Side-chain changes in a minibinder against a Brachybacterium Aha1-like domain

The starting design is a 67-residue minibinder with an N-terminal loop and two helices that lie against its target, the Activator of Hsp90 ATPase homologue 1/2-like C-terminal domain-containing protein from Brachybacterium. All structures and binding effects here come from computation, and none is an experimental finding.

Target sequence: MSRPADGRTARRGGIDPAPSPGYGGAATAPARPRPTSGEHMSITGRLDGGDLVLRRTVPAPRTRIWQHLTDPDRLATWYGTYAGDPASGVVEVTMTAEPGEPSTSPWSIHACERERLLIVSSALGDQVWKLSLELEGGSDGAGGAAGDLTHLALRHHDVPADMVEHIGPGWEWYLDRLVGAVTGSRIPGMDVWDAEYMSRAPEYAALAG

Starting binder: MDEKGMPFSFFVTYKIYKRLSKKLKEALEDGDSSDEEIEKLENQLEEVEKEFLKKQKKYIEYRKEQQ

This is the structural model for those sequences.
Amino acid sequence: MSRPADGRTARRGGIDPAPSPGYGGAATAPARPRPTSGEHMSITGRLDGGDLVLRRTVPAPRTRIWQHLTDPDRLATWYGTYAGDPASGVVEVTMTAEPGEPSTSPWSIHACERERLLIVSSALGDQVWKLSLELEGGSDGAGGAAGDLTHLALRHHDVPADMVEHIGPGWEWYLDRLVGAVTGSRIPGMDVWDAEYMSRAPEYAALAG
Amino acid sequence: MDEKGMPFSFFVTYKIYKRLSKKLKEALEDGDSSDEEIEKLENQLEEVEKEFLKKQKKYIEYRKEQQ
Repeated sequence: MSRPADGRTARRGGIDPAPSPGYGGAATAPARPRPTSGEHMSITGRLDGGDLVLRRTVPAPRTRIWQHLTDPDRLATWYGTYAGDPASGVVEVTMTAEPGEPSTSPWSIHACERERLLIVSSALGDQVWKLSLELEGGSDGAGGAAGDLTHLALRHHDVPADMVEHIGPGWEWYLDRLVGAVTGSRIPGMDVWDAEYMSRAPEYAALAG
Repeated sequence: MDEKGMPFSFFVTYKIYKRLSKKLKEALEDGDSSDEEIEKLENQLEEVEKEFLKKQKKYIEYRKEQQ
């Protein structure tokens, strides 16, 4: 399995109620057998204990990625927006990238170190979702200019095994939307959701195991 | 379940709803859960159900617009 090394830090711009509102749950049976030797997995996520970690290597400086996580107008290009003062420690996040009437939920900000680290959480029902987003200068050799290359890591803490199957594809979609917004490339919409993202659900189910 | 076209946040809310429904069912069947514990689960389920029904309605409307 050769896929998980490409990391991008998805800053949750403080604001992502769908991946954040806590998801707990029982494990589900895998939707398909694990890949055989020699197959290439299409997913970028991996499990680290109970955490789901996805990475991207983004050809952009940390400052630009950080802007797309923390400036409400920039966040709105790929994810949604927020209201309130981040310095208060809580903001109200409204997701606008998905069809239908957007949901608004509170997000707590536990750590915010400019251009390096954001730790946040949100709750829905009995679930509390905790996310860590880290930015680091490039080290994988792409482009050669460390200032133009950022490693992005999103860690979704304590993901229920039976939810990895769909949380994984969701983060793949949102992270690709972030990369698109930051780099000026395609920002995938719902028109490709089934074909390009939900098609990865069996691999995520197999990952959870 | 047919997950075609189901937005990420809708599916995720649905899974939380199902998990809470299962927890409540088990607490009621267990006989060891206190009234306070059951009431807490009922309140949590009501909260999630409201979000689920809102997203379901919008998902149905979205599917119609795709036709």

The binder's loop runs past target H166, M190, W193 and D194. At the start of helix 1, binder F8 sits among target I167, G170, Y174 and W193, while binder S9 hydrogen-bonds to target E98. The rest of that helix passes target W129 and M163 and reaches D126. Helix 2 covers target L124 and the stretch from P99 to S103. Each trial puts a mutation into the template, meaning the best design so far, and is compared with it.

Trial 1, F8Y at the start of helix 1, gives a poorer predicted binder. The tyrosine keeps the phenylalanine's neighbours and also reaches target W129 and H166, but the backbone hydrogen bond to target E98 disappears. The binder moves, breaking the bond from its E3 to target H166 and drawing its P7 away from target E98 and P99. A likely reading is that the added hydroxyl fits badly in this largely nonpolar pocket. F8 stays.

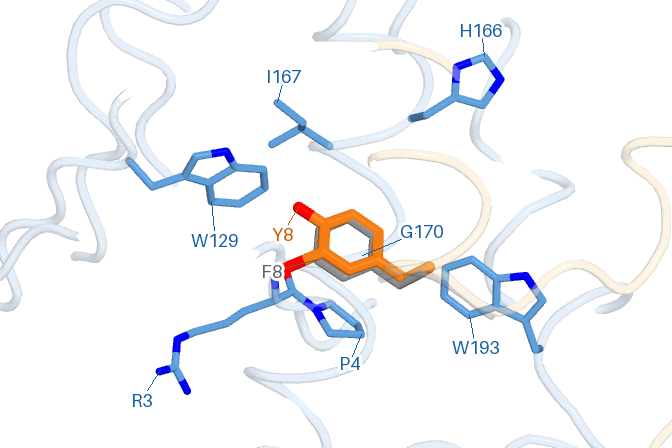
F8Y near target W129, H166, I167, G170 and W193, with the old side chain in gray, the new one in orange and target residues in blue. These views use one predicted model apiece and draw its polar contacts as dashes; some don't hold up in repeat predictions, and the text doesn't count them.

Trial 2, E47H in helix 2, is predicted to be neutral. The glutamate rests against target L124 and hydrogen-bonds to the backbone of G125, whereas the histidine finds no lasting partner. The binder also shifts, losing links to target H166, D194 and M163. The glutamate's contacts seem to be worth little, and the template is unchanged.

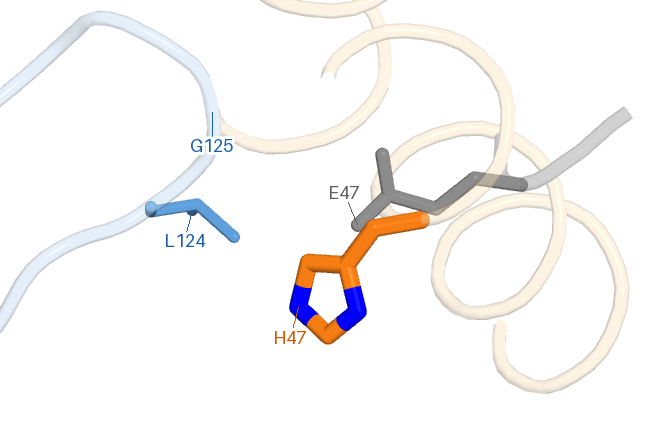
E47H beside target L124 and G125.

In trial 3, E3V in the loop leaves predicted affinity about the same. Valine cannot make the glutamate's hydrogen bond to target H166, and it no longer touches that residue as the binder resettles. A polar contact so near the chain end may be too exposed to contribute much. The mutation is not kept.

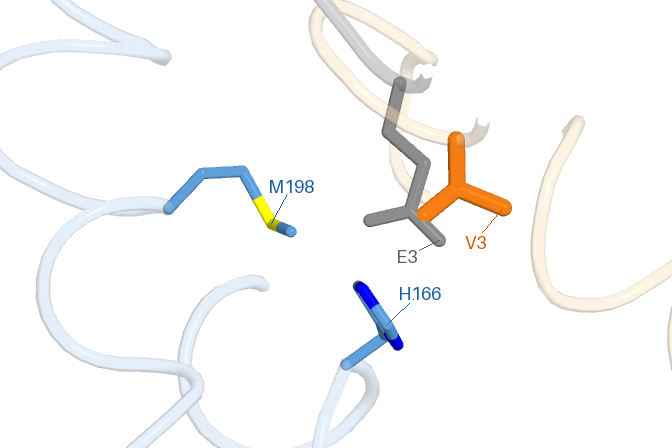
E3V with target H166 and M198.

Trial 4 is E47S, which ranks level with the template. The short serine reaches neither target L124 nor G125, and a change in seating costs binder E3 its bond to target H166 and binder R19 its contact with target M163. As with histidine, these losses make no clear difference, and E47 remains.

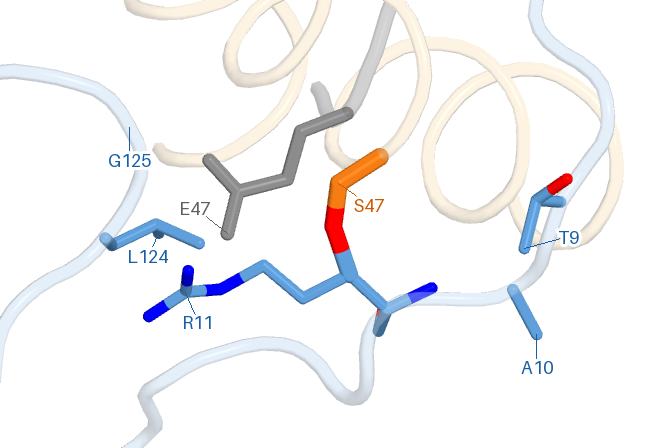
E47S with target L124 and G125, along with T9, A10 and R11.

With P7M in trial 5, the design is expected to bind about as well as before. The proline, just ahead of helix 1, lies against target E98, P99 and M190, and methionine keeps the last two. The binder adjusts so that its V12 meets target M163, while E3, G5 and R19 each give up an interaction. Another nonpolar side chain can apparently stand in for the rigid ring, but the template keeps proline.

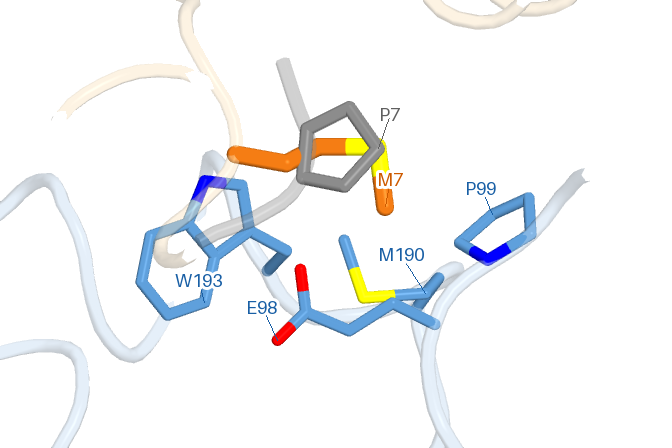
P7M among target E98, P99, M190 and W193.

Trial 6, G5H in the loop, yields a better predicted binder. Glycine offers target D194 only a backbone hydrogen bond. Histidine both hydrogen-bonds to the aspartate and lies against it, and an imidazole that can donate a hydrogen bond is a natural partner for a carboxylate. That fuller contact plausibly explains the gain, although the binder also moves: its V12 picks up target M163, its E3 loses the bond to target H166, and its R19 leaves target P160 and M163. The G5H design becomes the template.

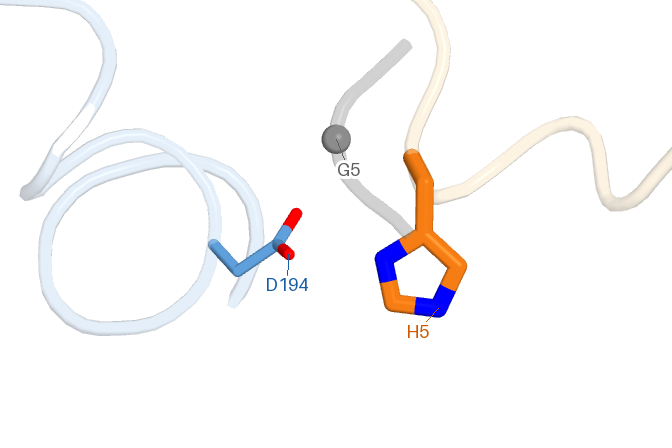
G5H next to target D194.

S9N, in trial 7, has no clear effect on predicted affinity. In the template, this helix 1 serine touches target M95 and hydrogen-bonds to E98 through both backbone and side chain. Asparagine preserves that arrangement with E98 and adds a bond to target Y174, but gives up M95. Binder F11 also gains contact with target M163. The exchange appears even, so S9 stays.

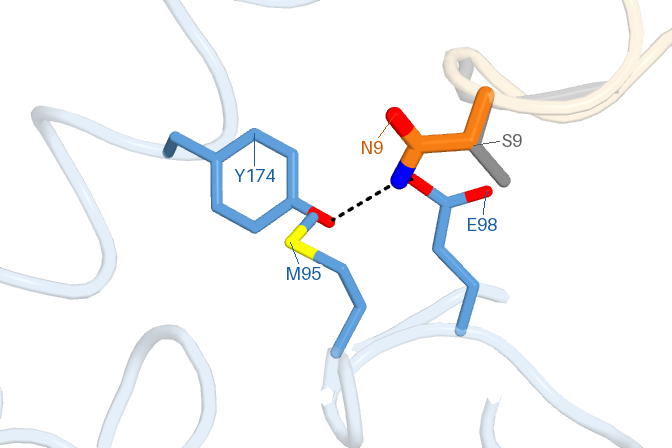
S9N with target M95, E98 and Y174.

Trial 8, E46A in helix 2, is neutral in the prediction. Neither the glutamate nor the alanine engages the target in any consistent way, so the interface has little to lose or gain. The mutation is dropped.

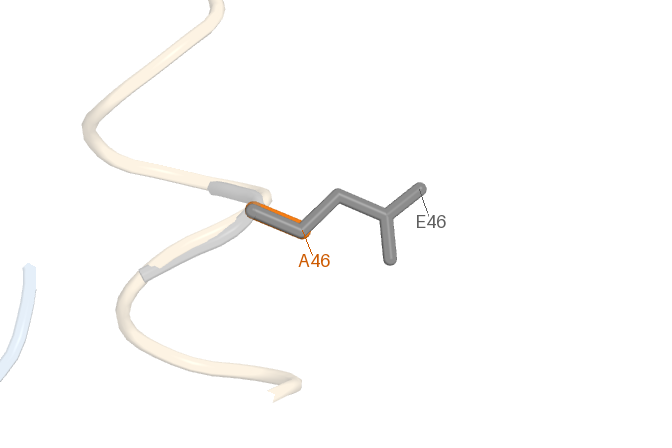
E46A, with no target residue close enough to be drawn.

In trial 9, K23R ranks alongside the template. The lysine, far along helix 1, forms a salt bridge with target D126, and arginine forms the same bridge despite some movement of the binder. Either positive group seems to serve, and lysine is retained.

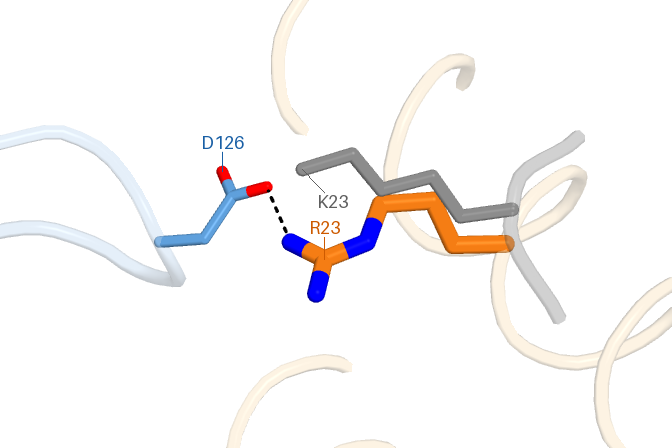
K23R opposite target D126.

Predicted affinity decreases in trial 10, with P7D. Of the proline's neighbours, aspartate keeps only target M190 as a packing partner, and it brings a negative charge close to target E98. Binder F8 loses its backbone bond to E98 and binder H5 no longer lies against target D194, though binder K58 gains a bond to the backbone of target P99. Since methionine is tolerated here, charge repulsion is a likelier cause than loss of the proline ring. P7 stays.

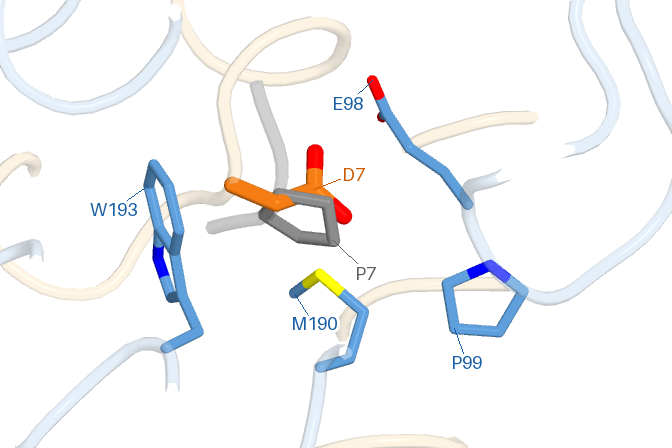
P7D near target E98, P99, M190 and W193.

Trial 11, F8L, is expected to be neither a stronger nor a weaker binder. Leucine touches the same target residues as phenylalanine does in this template: W129, I167, G170, W171 and Y174. The backbone bond to target E98 is lost, while binder H5, F11 and V12 gain contacts with target W193, M163 and I167, respectively. Taken with F8Y, this suggests that the pocket needs a nonpolar occupant, which need not be aromatic, and that the backbone bond is dispensable. The template keeps F8.

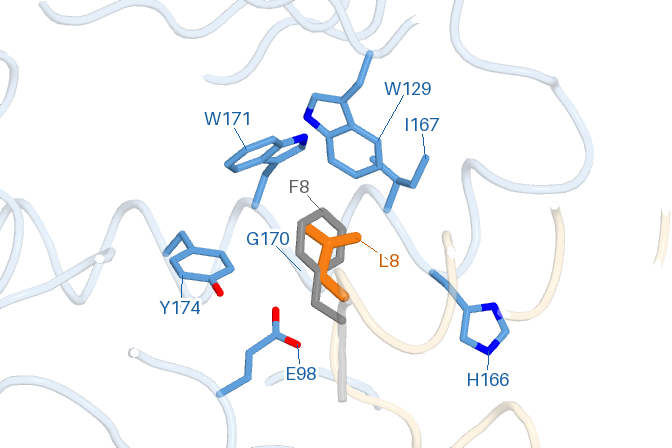
F8L among target E98, W129, I167, G170, W171 and Y174.

Trial 12, S9R, is predicted to be deleterious. Arginine beside target E98 might seem a good charge match, but no salt bridge appears. It lies against target M95 and E98 and keeps the backbone bond, while the side-chain hydrogen bond made by both serine and asparagine is gone. The site probably suits a short donor better than a long, bulky one, and serine is kept.

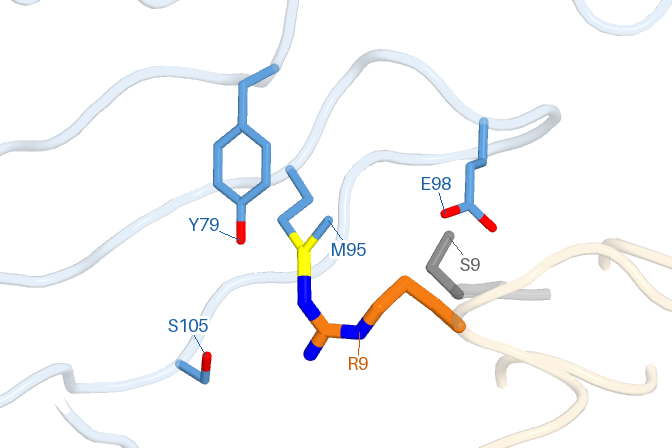
S9R with target Y79, M95, E98 and S105.

In trial 13, M6S in the loop ranks far lower. Methionine's only steady interaction is a backbone hydrogen bond to target W193, and serine keeps it, so the contacts do not explain the drop. The binder does change position, and methionine may help hold the loop in shape, but that is a guess. M6 stays.

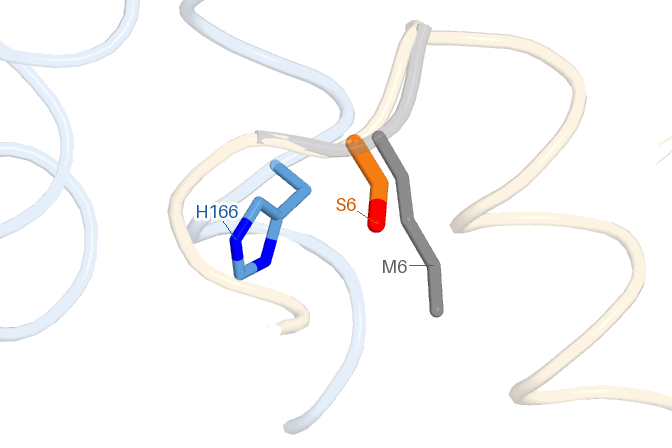
M6S with target H166.

Trial 14, E47Q, leaves predicted binding essentially unchanged. In this template the glutamate only touches target L124. Glutamine, similar in size but uncharged, lets that contact go, while binder F11 gains one with target M163. Like histidine and serine, it suggests that this position matters little, and it is not carried forward.

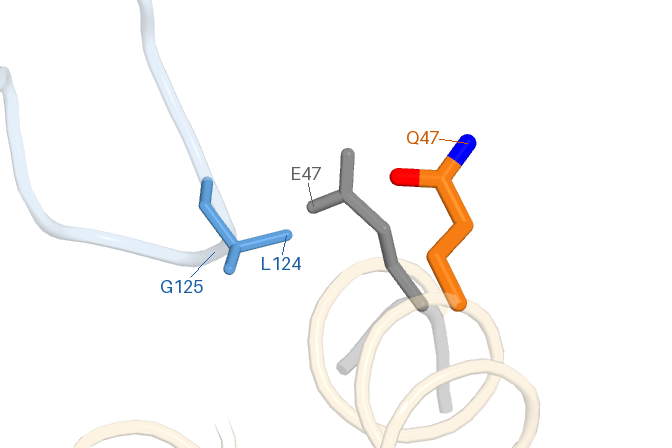
E47Q beside target L124 and G125.

Predicted affinity increases with K58N in trial 15. The lysine in helix 2 lies along target G100 and E101 and forms a salt bridge with E101. Asparagine stays against G100 and hydrogen-bonds to the backbone of E101 instead. Binder K54 gains a bond to the backbone of target P102 and binder Y62 reaches target M190, while binder P7 leaves target E98 and P99. A short amide gripping the loop's main chain may be worth more than an exposed salt bridge between flexible side chains. This design becomes the template.

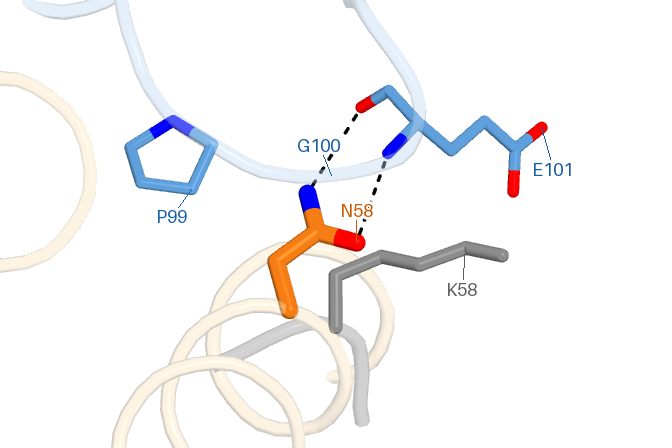
K58N against target P99, G100 and E101.

The best design overall is G5H+K58N. It is a far better predicted binder than the starting design, and its interface is modelled with confidence.

Final binder: MDEKHMPFSFFVTYKIYKRLSKKLKEALEDGDSSDEEIEKLENQLEEVEKEFLKKQKNYIEYRKEQQ

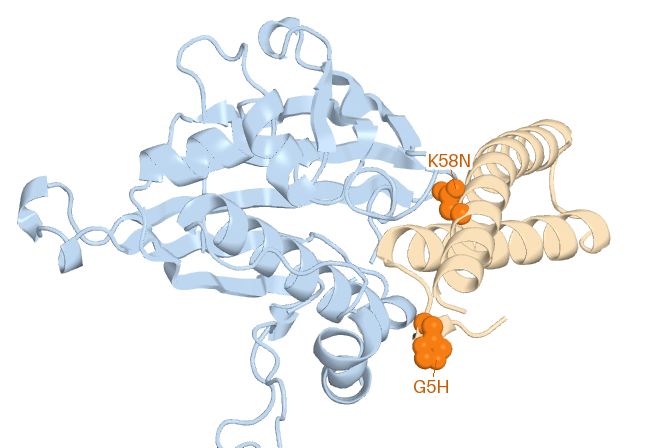
The final complex, with the target in pale blue, the binder in pale orange and the side chains that differ from the start as orange spheres.

For this target, the predictions favor a nonpolar core contact flanked by well-placed hydrogen bonds. Binder position 8 needs a hydrophobic side chain, phenylalanine or leucine, against target I167, G170, W171 and Y174. Position 9 suits a short donor to target E98, either serine or asparagine, and position 7 accepts proline or methionine by target M190. The gains come from histidine at position 5, facing target D194, and asparagine at 58, facing the backbone of target E101. Methionine at 6 is worth keeping, though the reason is unclear, and either lysine or arginine at 23 pairs with target D126. Binder F11, V12, I16, L20 and V48 supply further nonpolar contact, but their importance is untested. Positions 3, 46 and 47 tolerate the replacements tried. The predictions argue against tyrosine at 8, arginine at 9, serine at 6, and a negative charge at 7 beside target E98.